Binder mutations at a helical face of a bacterial DUF3175 domain-containing protein

The site on this bacterial DUF3175 domain-containing protein poses a mixed chemical problem: methionine, valine and aromatic side chains lie among arginines, lysines and a few acids. A binder has to cover nonpolar surface while accommodating the charges around it. The starting design is a helical minibinder of 85 residues.

Target: MEHDVFKKGSPTAIARSLKRSAEHSHRRKSDPYRSAMSMLVFYINRAGRNLTAARKRKLEAAKGELRRAFGREPG

Starting binder: QNARELKRRIISELRSVVAFVSSLIRKASPETARKLRSIREDAEDLVGAVLEEEDPEELERMYRQVAEALENSRSEAIRLFRNDQ

In silico complex, binder last:
């Protein structure tokens, strides 16, 4: 399920999968970006101390890729 | 039925962390400030997610998730700032 999403091999793959999941959710929100980003942030915080440094860096990078995927580039 | 109050409380706690982290950013080295800004960005994204949520049961679940995230964010911000010395 969503657990497999966070184990994908690259930040881009993770972001793409989260975007797809948020856009196809039966709970439809007016802004799927917020749904996708909150899932990522909550996962990082829940997994917490159990994440290796490498995995944490990958998940943090996925935040940037998710913003790009939704057209939310800074500045 | 306390969904509106719960939403307000969650947002207040998130914005309190934003303000706290912002005060640390002002005193931090550029490298540490960049890391602290990432913590602040997470909190700001969560404000948006909470504002959009209307389901009381989901807001109760989010409150627990936010509480966990805020504890982690506060602890990490303090650690980063102490190490900046």
């Amino acid at each position: 399920m969503e657990h497999d999403v966070f184990k994908k091999g690259s930040p881009t793959a993770i972001a793409r999968s989260l975007k797809r999941s948020a856009e196809h959710s039966h709970r439809r929100k007016s802004d799927p970006y917020r749904s996708a980003m909150s899932m990522l942030v909550f996962y990082i915080n829940r997994a917490g101390r159990n994440l290796t440094a490498a995995r944490k860096r990958k998940l943090e990078a996925a935040k940037g890729e998710l913003r790009r995927a939704f057209g939310r580039e800074p500045g | 039925q306390n969904a509106r109050e719960l939403k307000r409380r969650i947002i207040s706690e998130l914005r309190s962390v934003v303000a706290f982290v912002s005060s640390l950013i002002r005193k931090a080295s550029p490298e540490t400030a960049r890391k602290l800004r990432s913590i602040r960005e997470d909190a700001e994204d969560l404000v948006g997610a909470v504002l959009e949520e209307e389901d009381p049961e989901e807001l109760e679940r989010m409150y627990r998730q936010v509480a966990e995230a805020l504890e982690n964010s506060r602890s990490e911000a303090i650690r980063l700032f102490r190490n900046d010395q």

All structures are models, and computation, not experiment, decides whether a mutation strengthens, weakens or maintains binding. Mutations are in the binder, and each mutant is built from and compared with the reference, the best design up to that point, initially the starting one.

1. Leu46Ile + Gly48Ala alters the second helix, where Leu46 packs against target Ser38, Val41 and Phe42 and Gly48 grazes target Arg34. The mutant ranks far worse and has no reliable pose. Isoleucine branches nearer the backbone and may fit this patch poorly, although the added methyl at 48 could also be responsible.

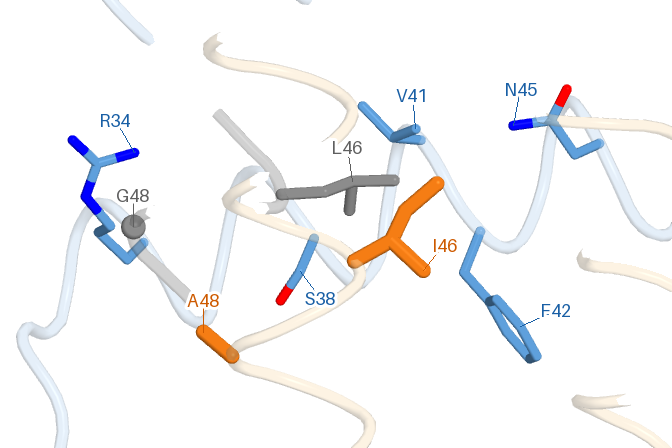
Leu46Ile + Gly48Ala near target Arg34, Ser38, Val41 and Phe42, with old side chains gray, new ones orange and target residues blue. Dashes in these pictures mark polar contacts in a single prediction; only those that persist from model to model count as bonds in the text.

2. Asp42Ile + Asp45Ser removes two acids from the same helix. Asp42 touches target Val41 and pairs with Lys63, close to the like-charged Glu60; Asp45 touches target Met37 and pairs with Arg67. Predicted binding is much weaker, with the binder's placement uncertain. Losing both salt bridges at once plausibly outweighs any relief of repulsion.

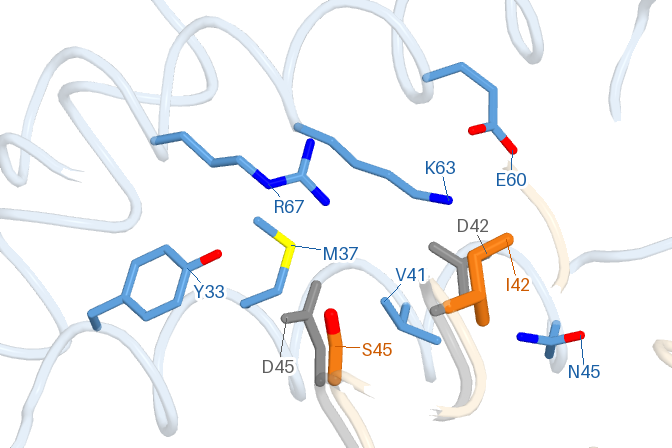
Asp42Ile + Asp45Ser overlaid on the reference pose, near target Met37, Val41, Lys63 and Arg67.

3. Leu46Asp + Ala49Lys puts charges in place of the leucine on target Val41 and Phe42 and an alanine that skims target Arg34 and Ser38. It ranks far worse, and no dependable complex emerges. A carboxylate against nonpolar surface and a lysine beside an arginine are both likely to be costly.

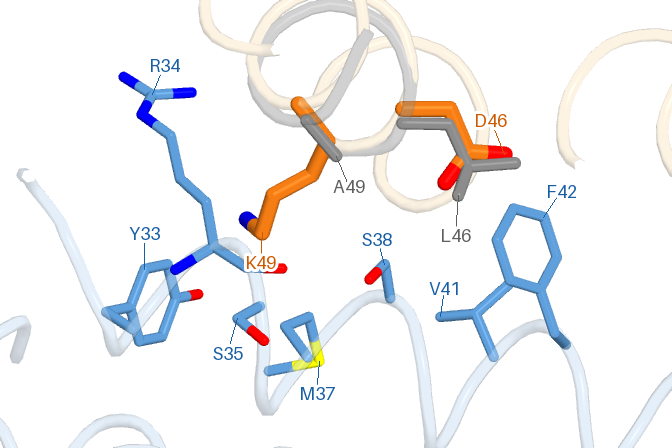
Leu46Asp + Ala49Lys overlaid on the reference pose, near target Arg34, Ser38, Val41 and Phe42.

4. Phe20Leu + Asn72Ala changes a first-helix residue with no consistent target contact and a third-helix amide that hydrogen-bonds to target Asn45, including its backbone. The mutant ranks worse. The binder adopts another pose, with Ala72 just reaching target Arg46 and Ala47 and Leu20 making no stable contact. The lost hydrogen bonds may have fixed the orientation, though an internal effect of Leu20 is possible.

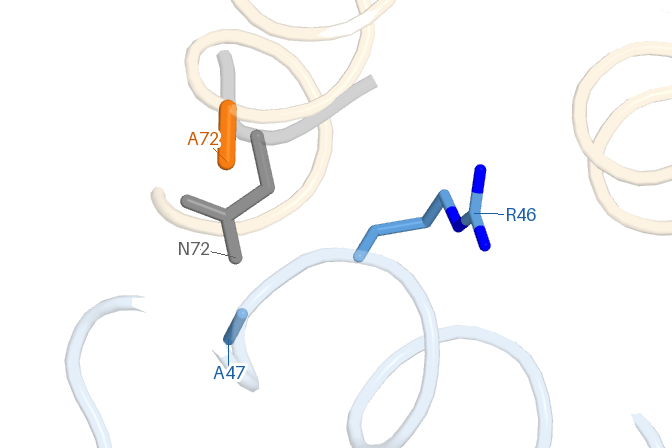
Asn72Ala near target Arg46 and Ala47, with the old binder superposed on the mutant's pose.

5. Ala69Ile + Asn72Tyr enlarges two residues facing target Asn45, the first packed against it and the second hydrogen-bonded. Predicted binding falls sharply, and the pose is unresolved. Tyrosine probably cannot reproduce the amide's bonding geometry, and isoleucine may add crowding.

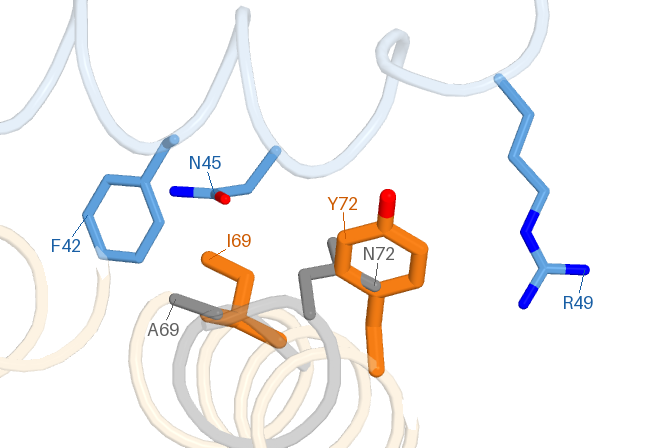
Ala69Ile + Asn72Tyr beside target Phe42, Asn45 and Arg49.

6. Leu46Arg + Ala49Leu replaces the leucine covering target Ser38, Val41 and Phe42, along with the alanine at the edge of target Arg34. This mutant ranks far worse, without a credible docking. Arginine would bring positive charge onto a nonpolar patch in already basic surroundings, and Leu49 may lack room.

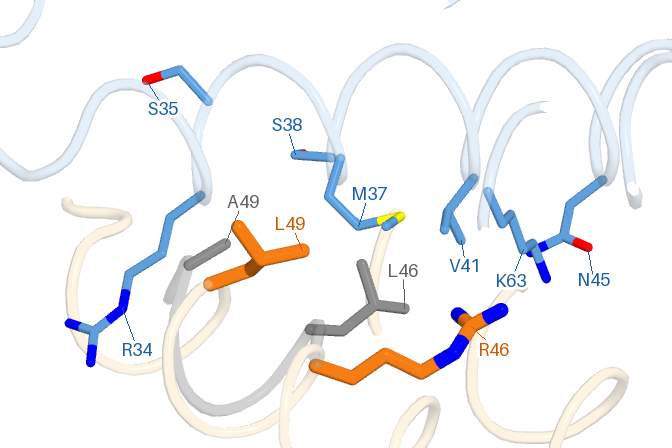
Leu46Arg + Ala49Leu near target Arg34, Ser38, Val41 and Lys63.

7. Glu41Gln + Gly48Ser neutralizes the salt-bridge partner of target Arg67 and adds a small side chain where glycine brushes target Arg34. Predicted binding is weaker. In the altered pose, Gln41 has no lasting contact and Ser48 meets Arg34 only marginally. The missing ion pair may contribute in this background, but its effect cannot be separated from the serine's.

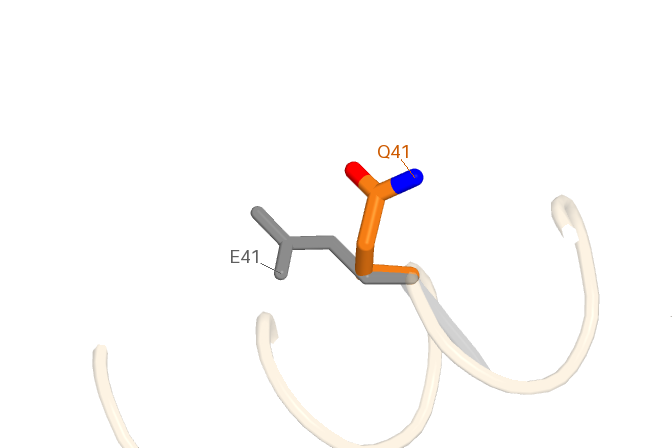
Glu41Gln with the old binder superposed on the mutant's pose, where no target residue is near enough to draw.

8. Glu52Ser + Glu58Asp shortens two residues facing a target loop. Glu52 hydrogen-bonds to target Ser30 and the backbone of Asp31, lying against that acid despite their like charges, while Glu58 rests on target Arg27. The pair ranks far worse and yields no trustworthy pose. The shorter side chains may simply fail to reach the loop.

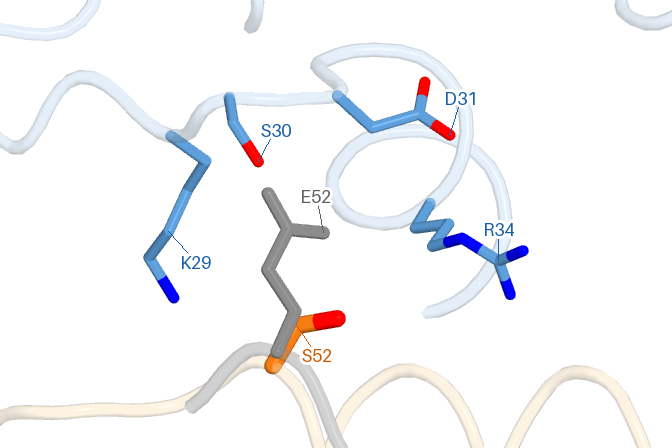
Glu52Ser overlaid on the reference pose, near target Lys29, Ser30, Asp31 and Arg34.

9. In Ser38Val + Glu68Trp, the binder's serine lies at the fringe of target Glu60, and its glutamate packs and forms a salt bridge with target Arg46. Predicted binding is far weaker, with no well-defined arrangement. The indole may be too bulky here, and it removes an ion pair that nothing replaces; the valine's share is unknown.

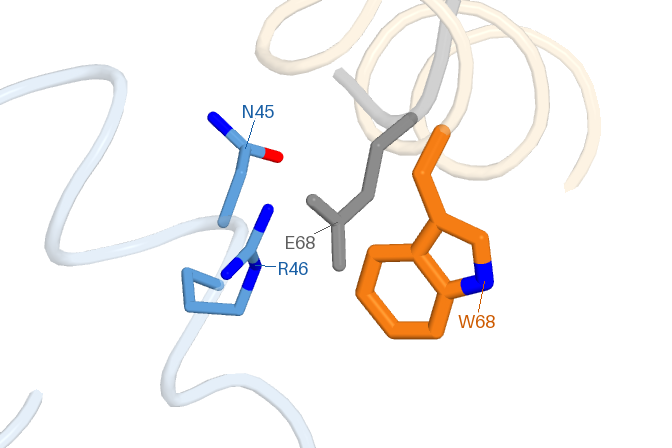
Glu68Trp overlaid on the reference pose, beside target Asn45 and Arg46.

10. Ala49Trp + Glu52Tyr substitutes aromatics for the alanine near target Arg34 and Ser38 and the glutamate bonded to target Ser30 and Asp31. It ranks far worse, and the model cannot place it confidently. Crowding and disrupted hydrogen bonds to the loop are both reasonable explanations.

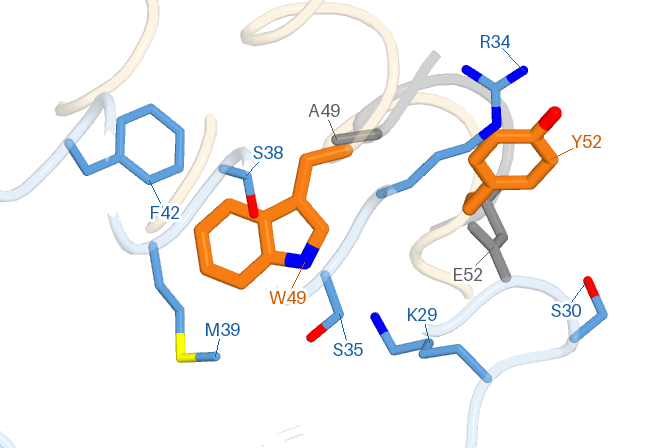
Ala49Trp + Glu52Tyr overlaid on the reference pose, near target Ser30, Arg34, Ser38 and Phe42.

11. Gln65Trp + Glu68Gln changes a third-helix residue lying on target Phe42 and the acid paired with target Arg46. The mutant ranks worse, with its pose in doubt. Neither position now offers Arg46 a negative charge, and an extra ring near Phe42 apparently does not compensate.

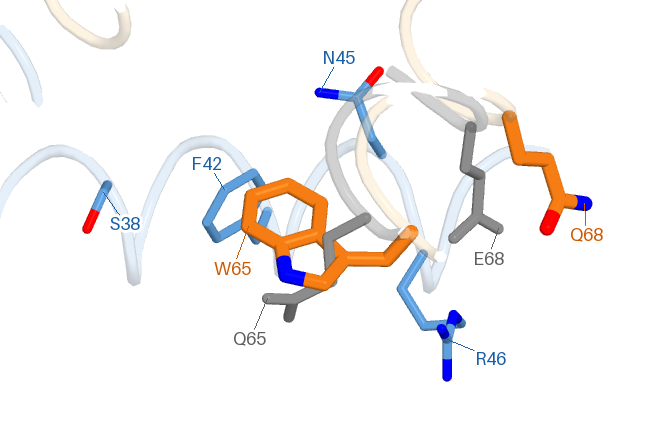
Gln65Trp + Glu68Gln overlaid on the reference pose, near target Phe42, Asn45 and Arg46.

12. Glu53Met + Ala69Ile replaces a loop glutamate paired with target Lys29 and the alanine against target Asn45. Predicted binding drops steeply, and no convincing complex forms. Both mutants carrying Ile69 fare badly, suggesting a poor fit, but each also gives up a polar interaction elsewhere.

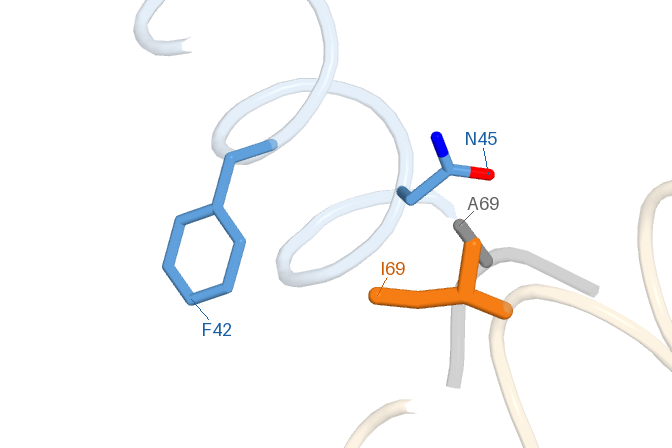
Ala69Ile beside target Phe42 and Asn45.

13. Gln65Glu + Glu68Ile changes the glutamine on target Phe42 and the glutamate bridging to target Arg46. The mutant ranks far better and becomes the reference. Glu65 keeps the Phe42 packing and takes over the Arg46 salt bridge, while Ile68 packs against target Asn45. Moving the acid one helical turn seems to preserve the ion pair while freeing position 68 for nonpolar contact. Mutants 9 and 11 remove that acid without such a replacement.

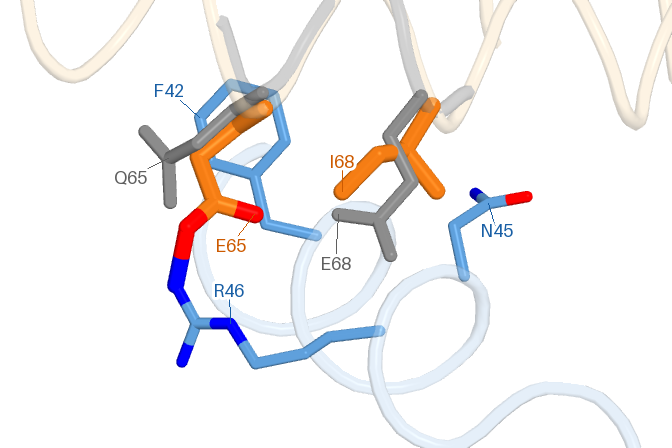
Gln65Glu + Glu68Ile against target Phe42, Asn45 and Arg46.

14. Leu46Lys + Met62Asn makes two hydrophobic residues polar; in the new reference both touch target Phe42, and Leu46 also covers target Ser38 and Val41. Predicted binding is much weaker and the pose indeterminate. Stripping nonpolar cover from the phenyl ring is a likely cause.

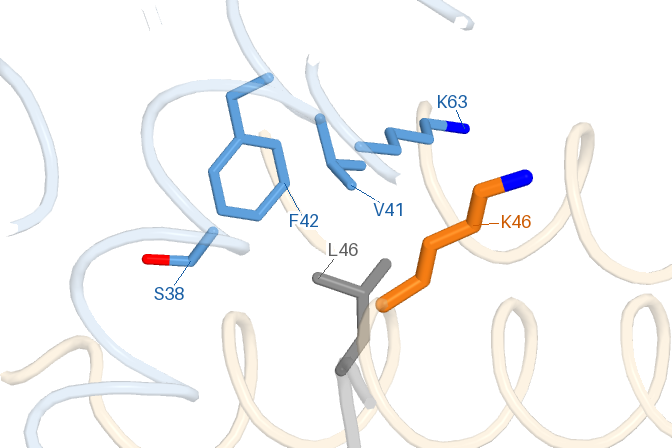
Leu46Lys near target Ser38, Val41, Phe42 and Lys63.

15. Val66Glu + Ala69Lys introduces charges where valine meets target Phe42 and alanine meets target Asn45. It ranks far worse, with no secure placement. Burying either charge would probably cost hydration, and the lysine may also be repelled by target Arg46.

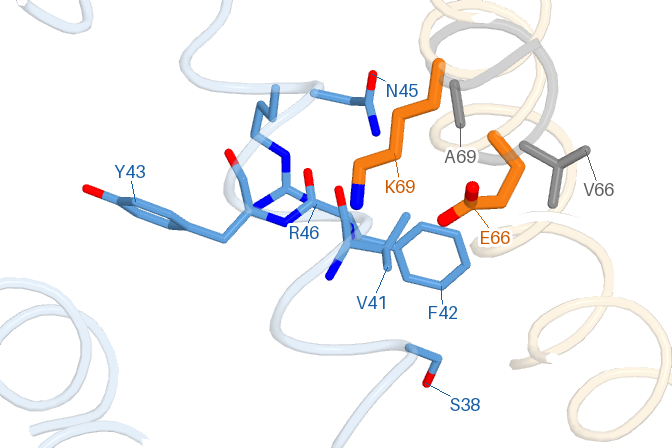
Val66Glu + Ala69Lys overlaid on the reference pose, near target Val41, Phe42, Asn45 and Arg46.

16. Glu41Gln + Ala69Val alters the glutamate that packs and pairs with target Arg67 and the alanine on target Asn45. Predicted binding is stronger, and both mutations enter the reference. Val69 reaches target Val41 and Phe42 as well as Asn45, whereas Gln41 only grazes Arg67 and binder Met62 leaves Phe42. Since Gln41 also appears in the weaker mutant 7, valine is the likelier source of the gain, perhaps filling a space too tight for isoleucine, but neither mutation is tested alone.

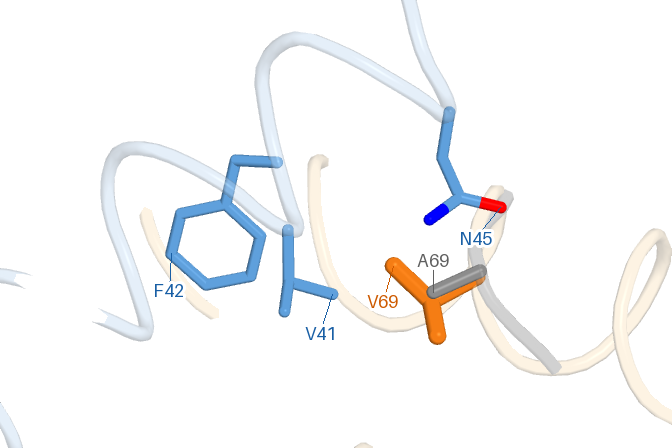
Ala69Val against target Val41, Phe42 and Asn45.

17. Asp45Leu + Gly48Glu comes next. In the reference, Asp45 hydrogen-bonds to target Tyr33, packs on Tyr33 and Met37 and pairs with Arg67, while Gly48 scarcely meets target Arg34. The mutant ranks better and is carried forward. Leu45 spreads across target Tyr33, Arg34, Met37 and Ser38, Glu48 lies against Arg34, and Gln41 gains a hydrogen bond to Arg67. Binder Leu46 and Val69 lose contact with target Val41, and Glu52 loses its hydrogen bond to target Ser30. The broader packing at 45 and 48 appears to outweigh these losses and the missing polar bonds of Asp45.

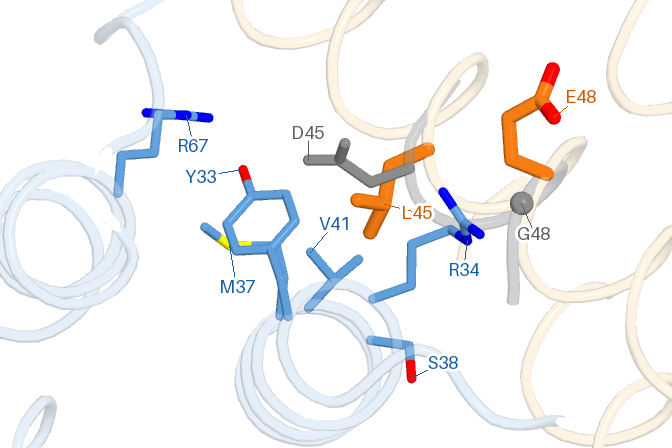
Asp45Leu + Gly48Glu near target Tyr33, Arg34, Met37, Ser38 and Arg67.

18. Glu48Leu + Val66Met changes the residues resting on target Arg34 and Phe42, respectively. It ranks far worse. Both replacements keep those partners, and binder Leu46, Glu53 and Met62 gain contacts with target Val41, Lys29 and Phe42, in that order. However, Glu52 loses its packing on target Ser30 and its bond to the Asp31 backbone, and Ile68 leaves target Asn45. Removing an acid beside Arg34 or wedging in a longer methionine may matter, but the contacts do not readily explain so large a drop.

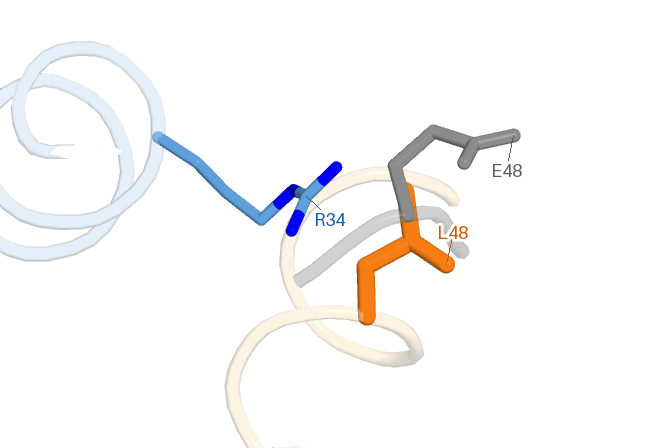
Glu48Leu beside target Arg34.

19. Leu45Glu + Ala49Ile replaces the leucine spanning target Tyr33, Arg34, Met37 and Ser38 and the alanine just short of target Arg34. Predicted binding is weaker. Glu45 packs and hydrogen-bonds with Tyr33 and restores the salt bridge to target Arg67, and Ile49 packs on Arg34 and Ser38. Yet position 45 no longer covers Met37, Leu46 leaves Ser38, and binder Asp42 moves off target Val41 and near the like-charged Glu60. Leucine's packing seems worth more than the ion pair, although Ile49 may itself displace the helix.

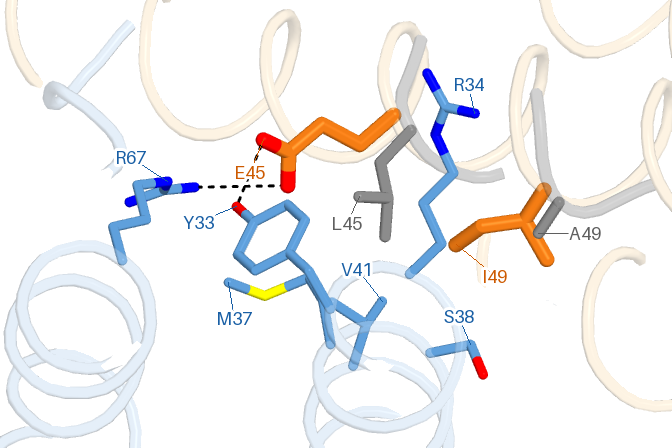
Leu45Glu + Ala49Ile near target Tyr33, Arg34, Met37, Ser38 and Arg67.

The best design overall is mutant 17, which carries Glu41Gln + Asp45Leu + Gly48Glu + Gln65Glu + Glu68Ile + Ala69Val. It ranks far better than the start, and its interface is predicted with confidence.

Final binder: QNARELKRRIISELRSVVAFVSSLIRKASPETARKLRSIRQDAELLVEAVLEEEDPEELERMYREVAIVLENSRSEAIRLFRNDQ

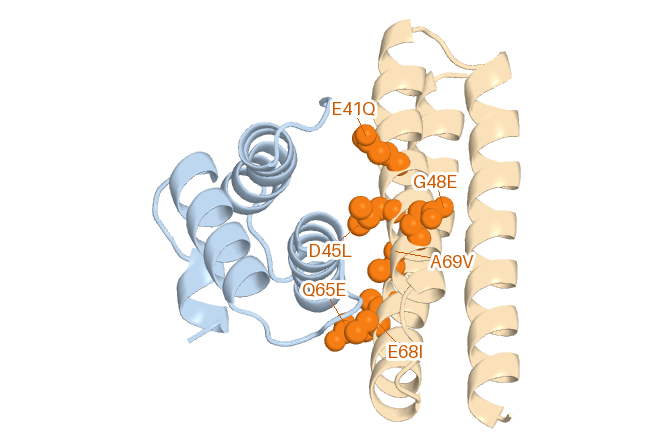
The final complex, with the target pale blue, the binder pale orange and side chains that differ from the start as orange spheres.

For this target, the predictions favor a nonpolar center of moderate-sized side chains on the binder's second and third helices. These are Leu45 over target Tyr33 and Met37, Leu46, Val66 and Val69 around target Phe42, and Ile68 against target Asn45 and Arg46. Acids suit the basic rim: binder Asp42 pairs with target Lys63, Glu65 with Arg46, Glu53 with Arg27, and Glu54 with Lys29. Binder Glu52 pairs with target Arg34 and bonds to the Asp31 backbone, while Glu48 packs on that same arginine. Amides at binder positions 41 and 72 supply hydrogen bonds to target Arg67 and Asn45.

The predictions disfavor charges at binder positions 46, 66 and 69, enlargement of Ala49, large aromatics at the positions tried, and leaving target Arg46 without an acidic partner. Because every mutant combines two changes, these preferences for single positions remain inferences.